# Recognizing the strands and helix of YqfC

A site on sporulation protein YqfC from Blautia posed a mixed chemical problem. Its strands and a nearby helix presented aromatic and aliphatic side chains among charges and backbone polar groups, so a partner had to cover nonpolar surface while compensating polar atoms for the water they lost.

The target sequence was: MKKNRPWKEQMVSALELPADLAYSEPIVTLTGTTEALIENYKCILVYTESEIVILTLRGKVSICGKNLEILWYTPQEMKITGTISSVFPQKLSG

The starting minibinder, of 86 residues, was: SPKEPYVLSDEEFEEAVERMRELRESKGKPVLVQLDDNFAAFQLKDGSLSVQDLDGHTVVLAGVEGMSAEDIVRKIFAEINALRAQ

The two are predicted to dock like this:
Amino acid sequence: MKKNRPWKEQMVSALELPADLAYSEPIVTLTGTTEALIENYKCILVYTESEIVILTLRGKVSICGKNLEILWYTPQEMKITGTISSVFPQKLSG
Amino acid sequence: SPKEPYVLSDEEFEEAVERMRELRESKGKPVLVQLDDNFAAFQLKDGSLSVQDLDGHTVVLAGVEGMSAEDIVRKIFAEINALRAQ
């Protein structure tokens, strides 16, 4: 039987291993309603036109809206454009 | 720290190739496609591909529009495994 674990679950599990406590805090900067800059993220969990979910040191950040896309990204920063209606940071239990 | 290279069975490789075909058919629309248990990828509108592994390694591949899905997957493994060896 084919292994079929969602990427979101695999990445969250991989980041639960012991790690350096010196990780930088995630920062989300909104410019108007059309741009978001994400700093100090770990990976992308969901990428759709209506929702982008990012894993960070502190948990997940969900960016919701319309016509969302990643304009560019580096290992440290990501620029999201589109019509942004909400940003929801959610802590992982712990 | 160096990490062990990813090695796929023939079946896992064929599945990754099929997932890459699905990703290319999206034509740069926002979608994250899991290529196998270890990799996920998305495509930007300019045709470049971004690939992430479970340890946070990221590769961006440009100039892939003329390549077959099979050759793209081989290139992804070669580049990711080179990063893991560093």

All structures and binding changes came from computational prediction, not measurement. Each mutant was built on and compared with the parent, the best design up to that point.

## The loop and the neighbouring strands

L32A shortened the binder's loop residue Leu32, which lay against target Trp7, Ile44 and Leu45. Predicted binding strength was far lower than the parent's. The mutant could not be placed reliably, perhaps because a methyl group could not span this hydrophobic patch.

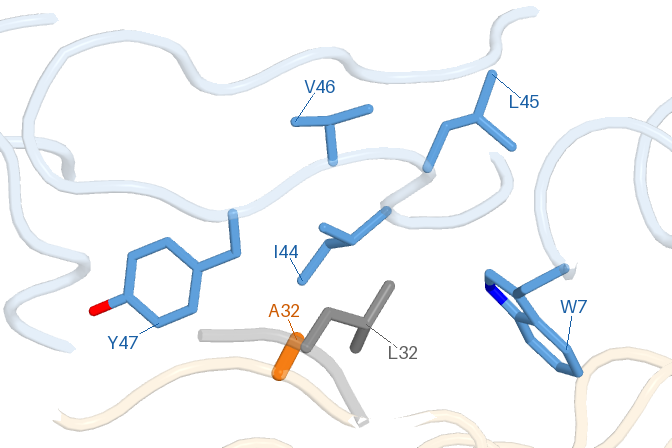
L32A is shown with the old side chain gray, the new one orange, and target residues including Trp7, Ile44 and Leu45 blue. Here and below, any dashes link polar atoms that lie close in one sampled model; the discussion ignores those that don't recur across predictions.

Q52I and L54M came together. Gln52, in the binder's third strand, touched target Trp7 and Cys43 and hydrogen-bonded to the Ile44 backbone; the binder's loop residue Leu54 met target Trp7 and Gln10. In silico, affinity declined relative to the parent. Ile52 touched only target Ile44, and Met54 made no lasting contact. Lost packing or the missing hydrogen bond could have been responsible.

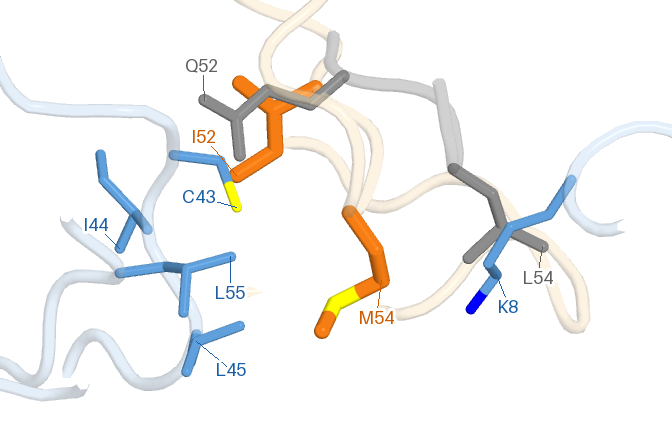
Q52I and L54M are shown with target Cys43, Ile44 and Leu45.

T58K replaced a threonine in the binder's fourth strand that rested on target Tyr73. The mutant outperformed the parent in predicted binding and took its place. Lys58 lay along target Tyr41, Lys42 and Pro75 and hydrogen-bonded to their backbones, suggesting that its long chain delivered an ammonium group to carbonyls beyond threonine's reach. Elsewhere, binder Lys3 gained a salt bridge to target Asp20, and binder Ser50 lost its hydrogen bond to target Tyr73.

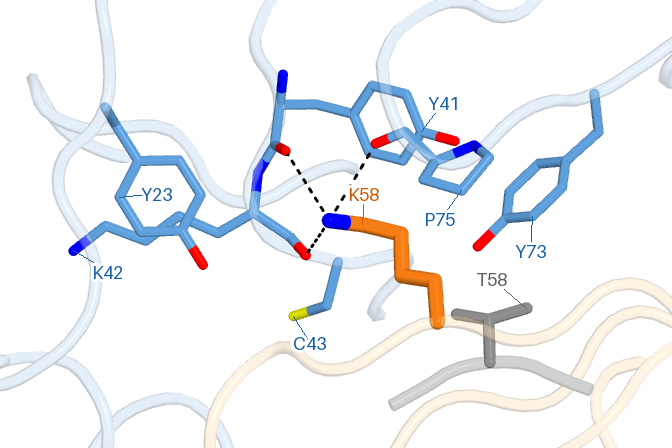
T58K is shown with target Tyr41, Lys42, Tyr73 and Pro75.

## Around target Trp7 and Tyr47

P30K and L32V altered the binder loop, where Pro30 met target Tyr47, Thr48, Glu49 and Glu69, and Leu32 now met target Trp7 and Leu45. There was reason to expect much weaker binding. No dependable complex emerged; the loss of proline's rigidity, leucine's reach or both may have mattered.

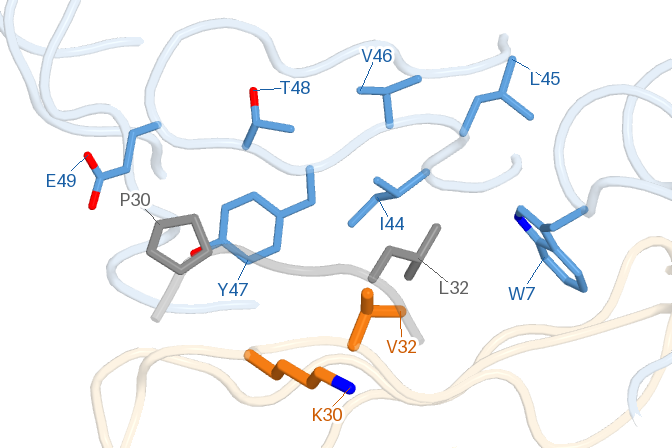
P30K and L32V are shown with target Trp7, Leu45, Tyr47 and Glu49.

L32A was then made in the Lys58 parent, trimming the side chain that touched target Trp7 and Leu45. In this binder it was a large predicted setback. Its placement was again uncertain, so Lys58 apparently could not compensate for the missing leucine.

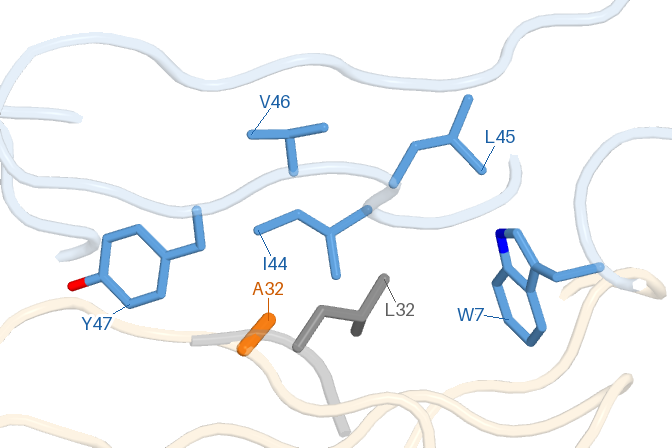
L32A is shown with target Trp7, Ile44 and Leu45.

F42M replaced Phe42, in the binder's second strand, whose ring sat among target Ile44, Tyr47, Ile70 and Tyr73. Modelled affinity seemed far lower than the parent's. No binding mode was well defined, suggesting that a flexible hydrophobic chain was a poor substitute for a flat ring.

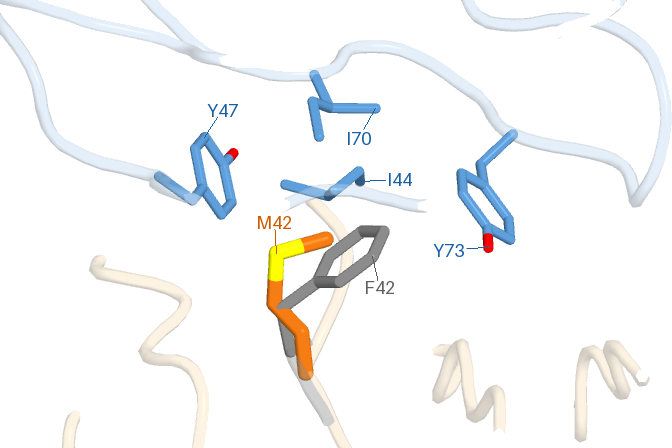
F42M is shown with target Ile44, Tyr47, Ile70 and Tyr73.

L32F enlarged the leucine beside target Trp7 and Leu45, while G56D replaced a fourth-strand glycine that grazed target Leu21, Tyr23 and Lys42. Computed binding strength fell far below the parent's. The complex was too uncertain to interpret, though crowding by the ring and the cost of burying a carboxylate were both plausible.

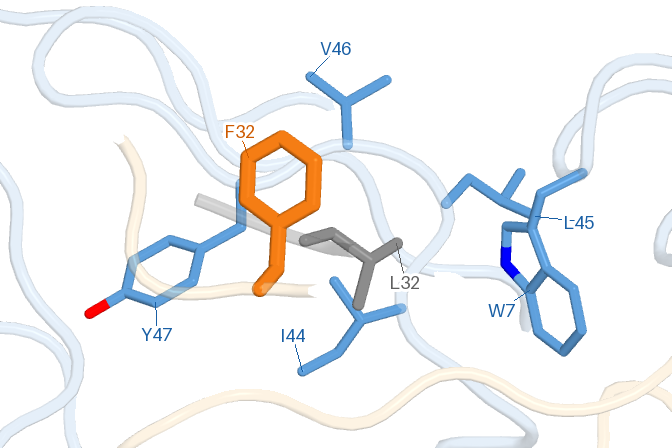
L32F is shown with target Trp7, Ile44 and Leu45.

L32W put an indole at the same contact with target Trp7 and Leu45, and F39M replaced a second-strand ring that skimmed that tryptophan. In silico, affinity declined steeply. No reliable arrangement was found. Excess bulk at binder position 32 was a likely cause, although neither edit was tested alone.

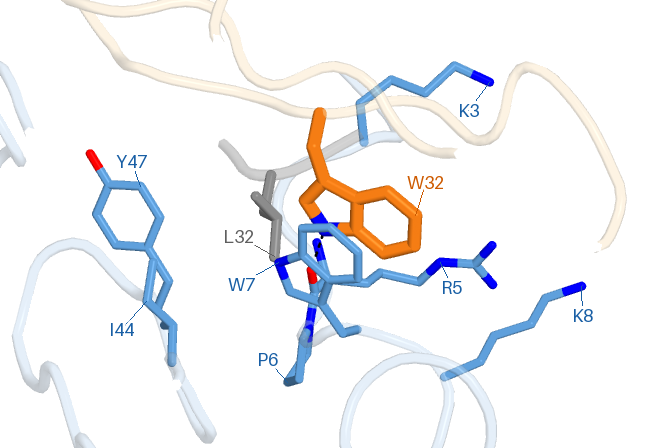
L32W is shown with target Trp7, Ile44 and Tyr47.

L32A was combined with L54K, changing both the leucine against target Trp7 and Leu45 and the one now against target Gln10, Met11 and Ala14. The mutant greatly underperformed the parent in the prediction. Its position was unresolved, and since L32A alone had behaved similarly, the lysine's effect remained unknown.

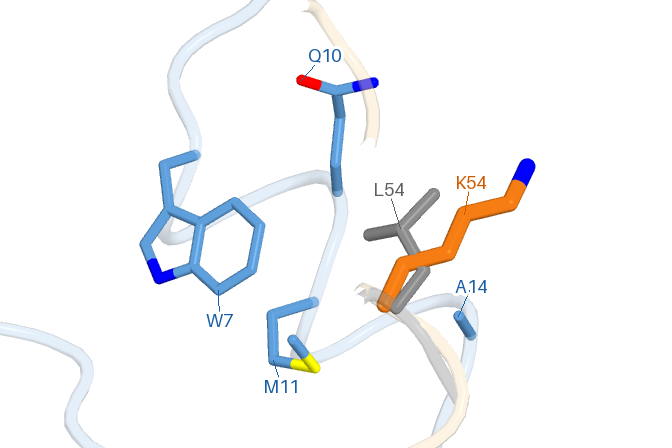
L54K is shown with target Trp7, Gln10, Met11 and Ala14.

F42S exchanged the ring among target Ile44, Tyr47, Ile70 and Tyr73 for a small polar group. Binding was expected to be much weaker than the parent's. The model gave no trustworthy complex; serine presumably left this nonpolar hollow unfilled.

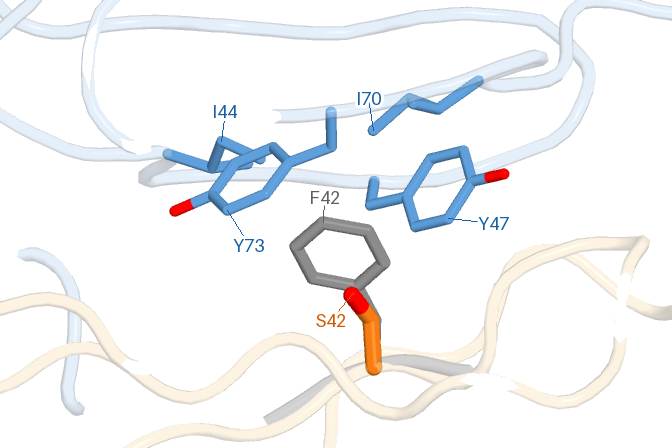
F42S is shown with target Ile44, Tyr47, Ile70 and Tyr73.

## The binder's sheet and its margins

D37L changed a binder loop residue that brushed target Lys3 and Gln10, and K58R replaced the lysine bonded to the backbones of target Tyr41, Lys42 and Pro75. Together they were a setback for predicted binding. Leu37 only grazed target Gln10. Arg58 kept the bonds to target Tyr41 and Pro75 and added one to the tyrosine's side chain, but lost target Lys42. The broad guanidinium group may have fitted these carbonyls less well, though D37L could also have contributed.

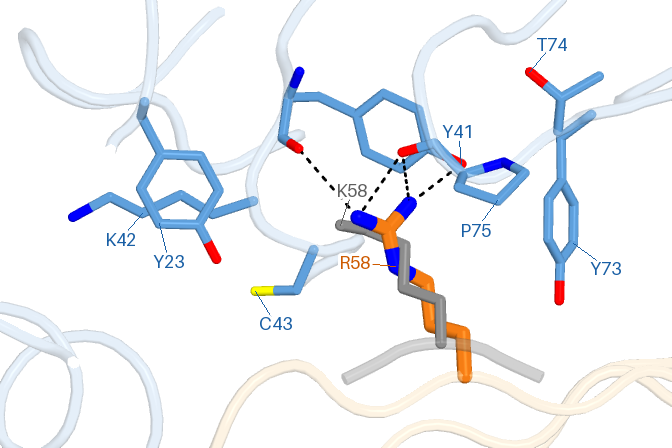
K58R is shown with target Tyr41, Lys42 and Pro75.

F42H placed a smaller, more polar ring where phenylalanine met target Ile44, Tyr47, Ile70 and Tyr73. Computed affinity appeared lower than the parent's. His42 retained these neighbours except Ile44, while binder Lys3 lost its salt bridge and binder Gln34 its hydrogen bond to the target Trp7 backbone. The decline was milder than with methionine or serine, suggesting that a flat ring preserved part of the fit.

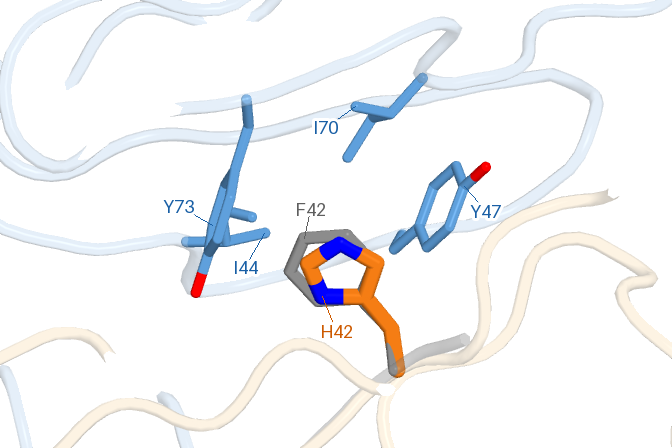
F42H is shown with target Ile44, Tyr47, Ile70 and Tyr73.

E11D shortened Glu11, in the binder's first helix, which had no persistent target contact. Predicted binding strength was level with the parent's, and the edit was not kept. Asp11 was equally unengaged and carried the same charge, which probably explained the result.

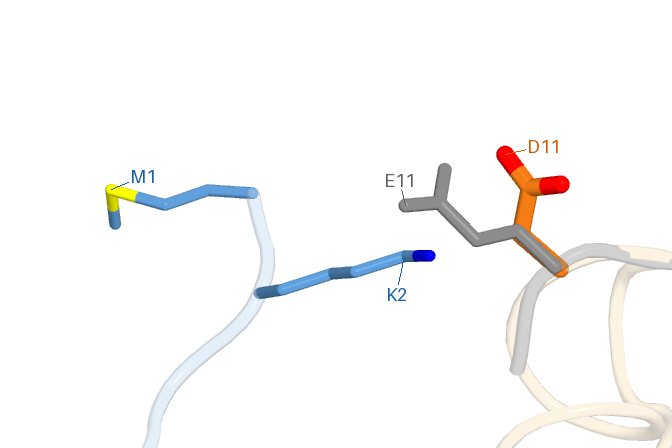
E11D is shown with target Met1 and Lys2.

D53I removed a charge from the binder's third strand, where Asp53 lightly touched target Trp7 and Met11. In silico, affinity was on par with the parent, which was retained. Ile53 made the same glancing contacts, apparently too marginal to reward hydrophobicity.

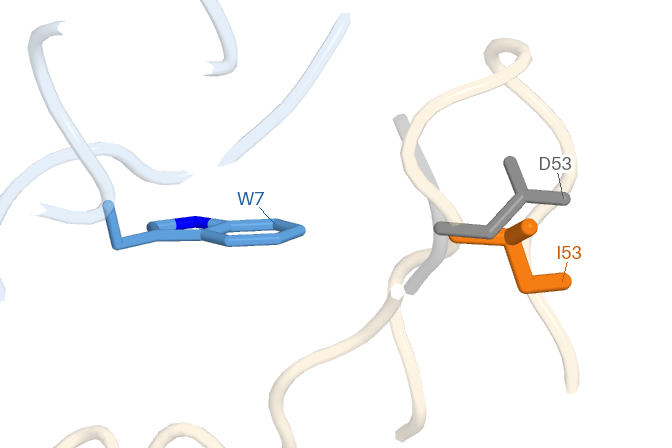
D53I is shown with target Trp7.

Q52Y replaced the glutamine that now lay against target Trp7, Cys43 and Ile44 and bonded to the Ile44 backbone. The mutant was predicted to underperform the parent by a wide margin. Tyr52 kept the hydrogen bond but lost target Trp7, the binder shifted, and its Lys3 salt bridge disappeared. Both replacements of Gln52 had given up that tryptophan, suggesting that glutamine's fit mattered beyond its hydrogen bond.

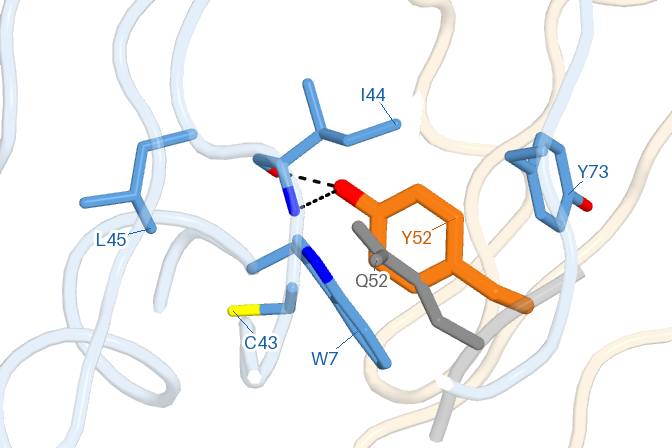
Q52Y is shown with target Trp7, Cys43 and Ile44.

K58G removed the side chain that reached target Tyr41, Lys42 and Pro75. The model gave reason to expect weaker binding. Gly58 made no stable contact, and the binder moved, regaining the hydrogen bond from its Ser50 but losing the polar links from its Lys3 and Gln34. Lysine had probably helped to fix its orientation.

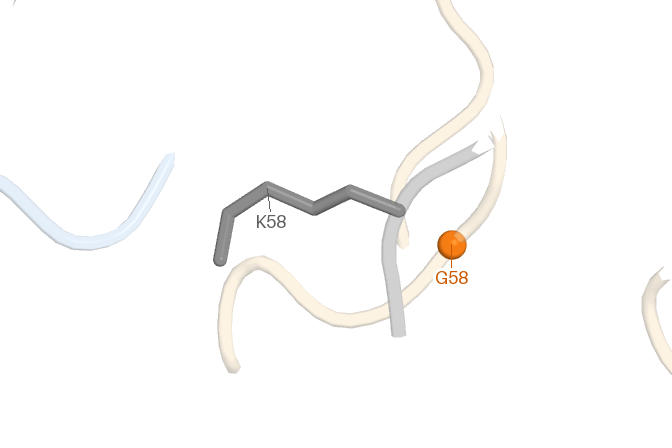
K58G is shown with no target residue near enough to draw.

## Facing target Tyr47 and Tyr73

F39V and Q43F changed the binder's second strand, where Phe39 skimmed target Trp7 and Gln43 had no consistent target partner. The pair improved predicted binding, and this mutant became the parent. Val39 still only brushed target Trp7, and Phe43 just reached target Tyr47. Binder Lys3 parted from target Asp20, and binder Pro30 from target Glu69. These contacts did not explain the gain, and neither edit could be credited alone.

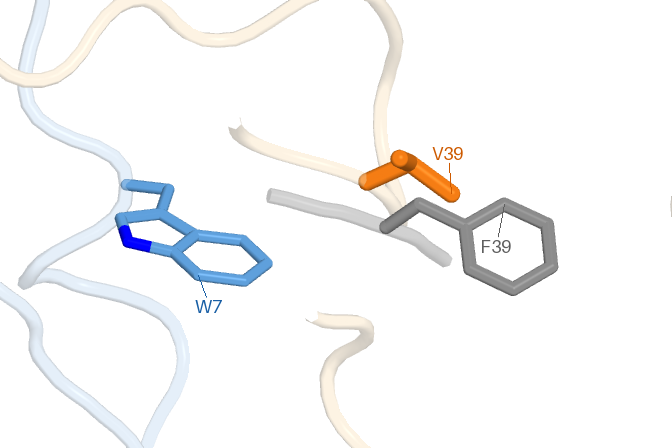
F39V is shown with target Trp7.

P30N replaced the loop proline resting on target Tyr47, Thr48 and Glu49. Modelled affinity seemed lower than the parent's. Asn30 kept those neighbours and added hydrogen bonds to target Tyr47 and the backbones of target Thr48 and Leu68. The new bonds perhaps failed to repay the costs of dehydrating an amide and loosening the loop.

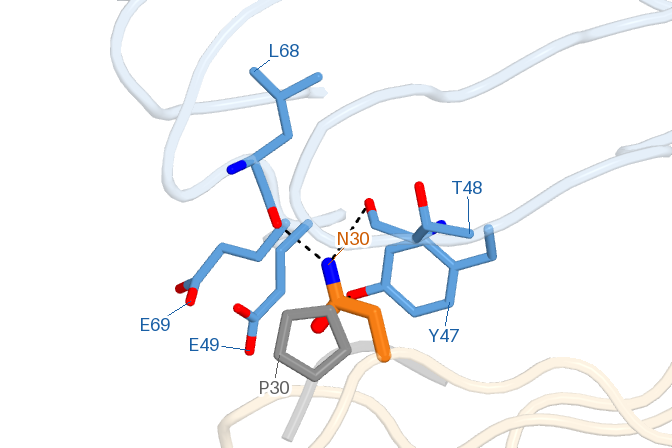
P30N is shown with target Tyr47, Thr48, Glu49 and Leu68.

S50A removed the hydroxyl from Ser50, which lay in the binder's third strand against target Tyr73. The mutant outperformed the parent in the prediction and was kept. Ala50 preserved that contact, binder Leu44 also reached target Tyr73, and the backbones of binder Asp37 and Lys45 gained hydrogen bonds to target Gln10 and Ile70, respectively. The parent's serine had no longer bonded to the tyrosine, so removing its hydroxyl may have let the surfaces settle closer.

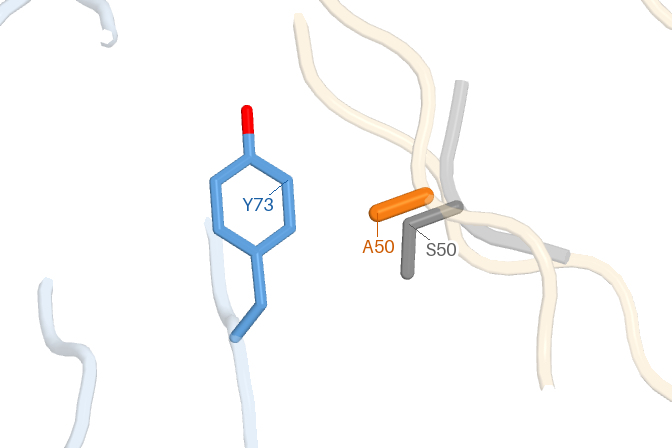
S50A is shown with target Tyr73.

## The whole interface

The best design carried F39V, Q43F, S50A and T58K. Its interface was confidently modelled, and its predicted binding was far better than the starting design's.

Its sequence was: SPKEPYVLSDEEFEEAVERMRELRESKGKPVLVQLDDNVAAFFLKDGSLAVQDLDGHKVVLAGVEGMSAEDIVRKIFAEINALRAQ

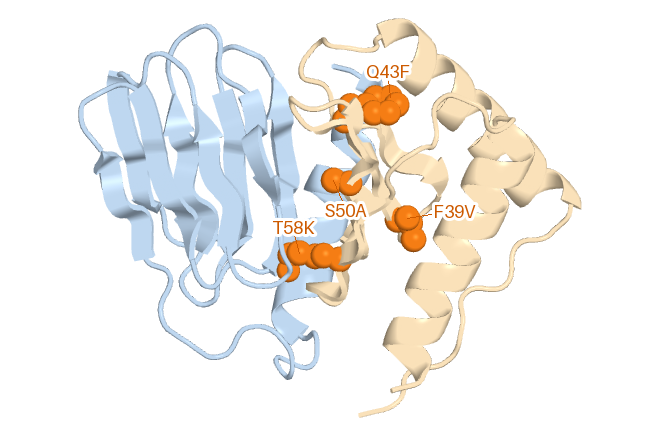
The final complex is shown with the target pale blue, the binder pale orange and the changed side chains as orange spheres.

The predictions favored a hydrophobic centre, with binder Leu32 against target Trp7 and Leu45, and binder Phe42 among target Ile44, Tyr47, Ile70 and Tyr73. Around it they favored a rigid Pro30 in the binder's loop, a small nonpolar Ala50 facing target Tyr73, and slender polar side chains, Gln52 and Lys58, reaching the target backbone. Binder Val39 and Phe43 were supported only as a pair, while the edits at positions 11 and 53 made no evident difference.

They disfavored shrinking binder Leu32 and, on the less certain evidence of paired edits, enlarging it. They also argued against a nonaromatic or polar residue at position 42, a bulky ring at 52, a short side chain at 58, and trading Pro30 for extra hydrogen bonds.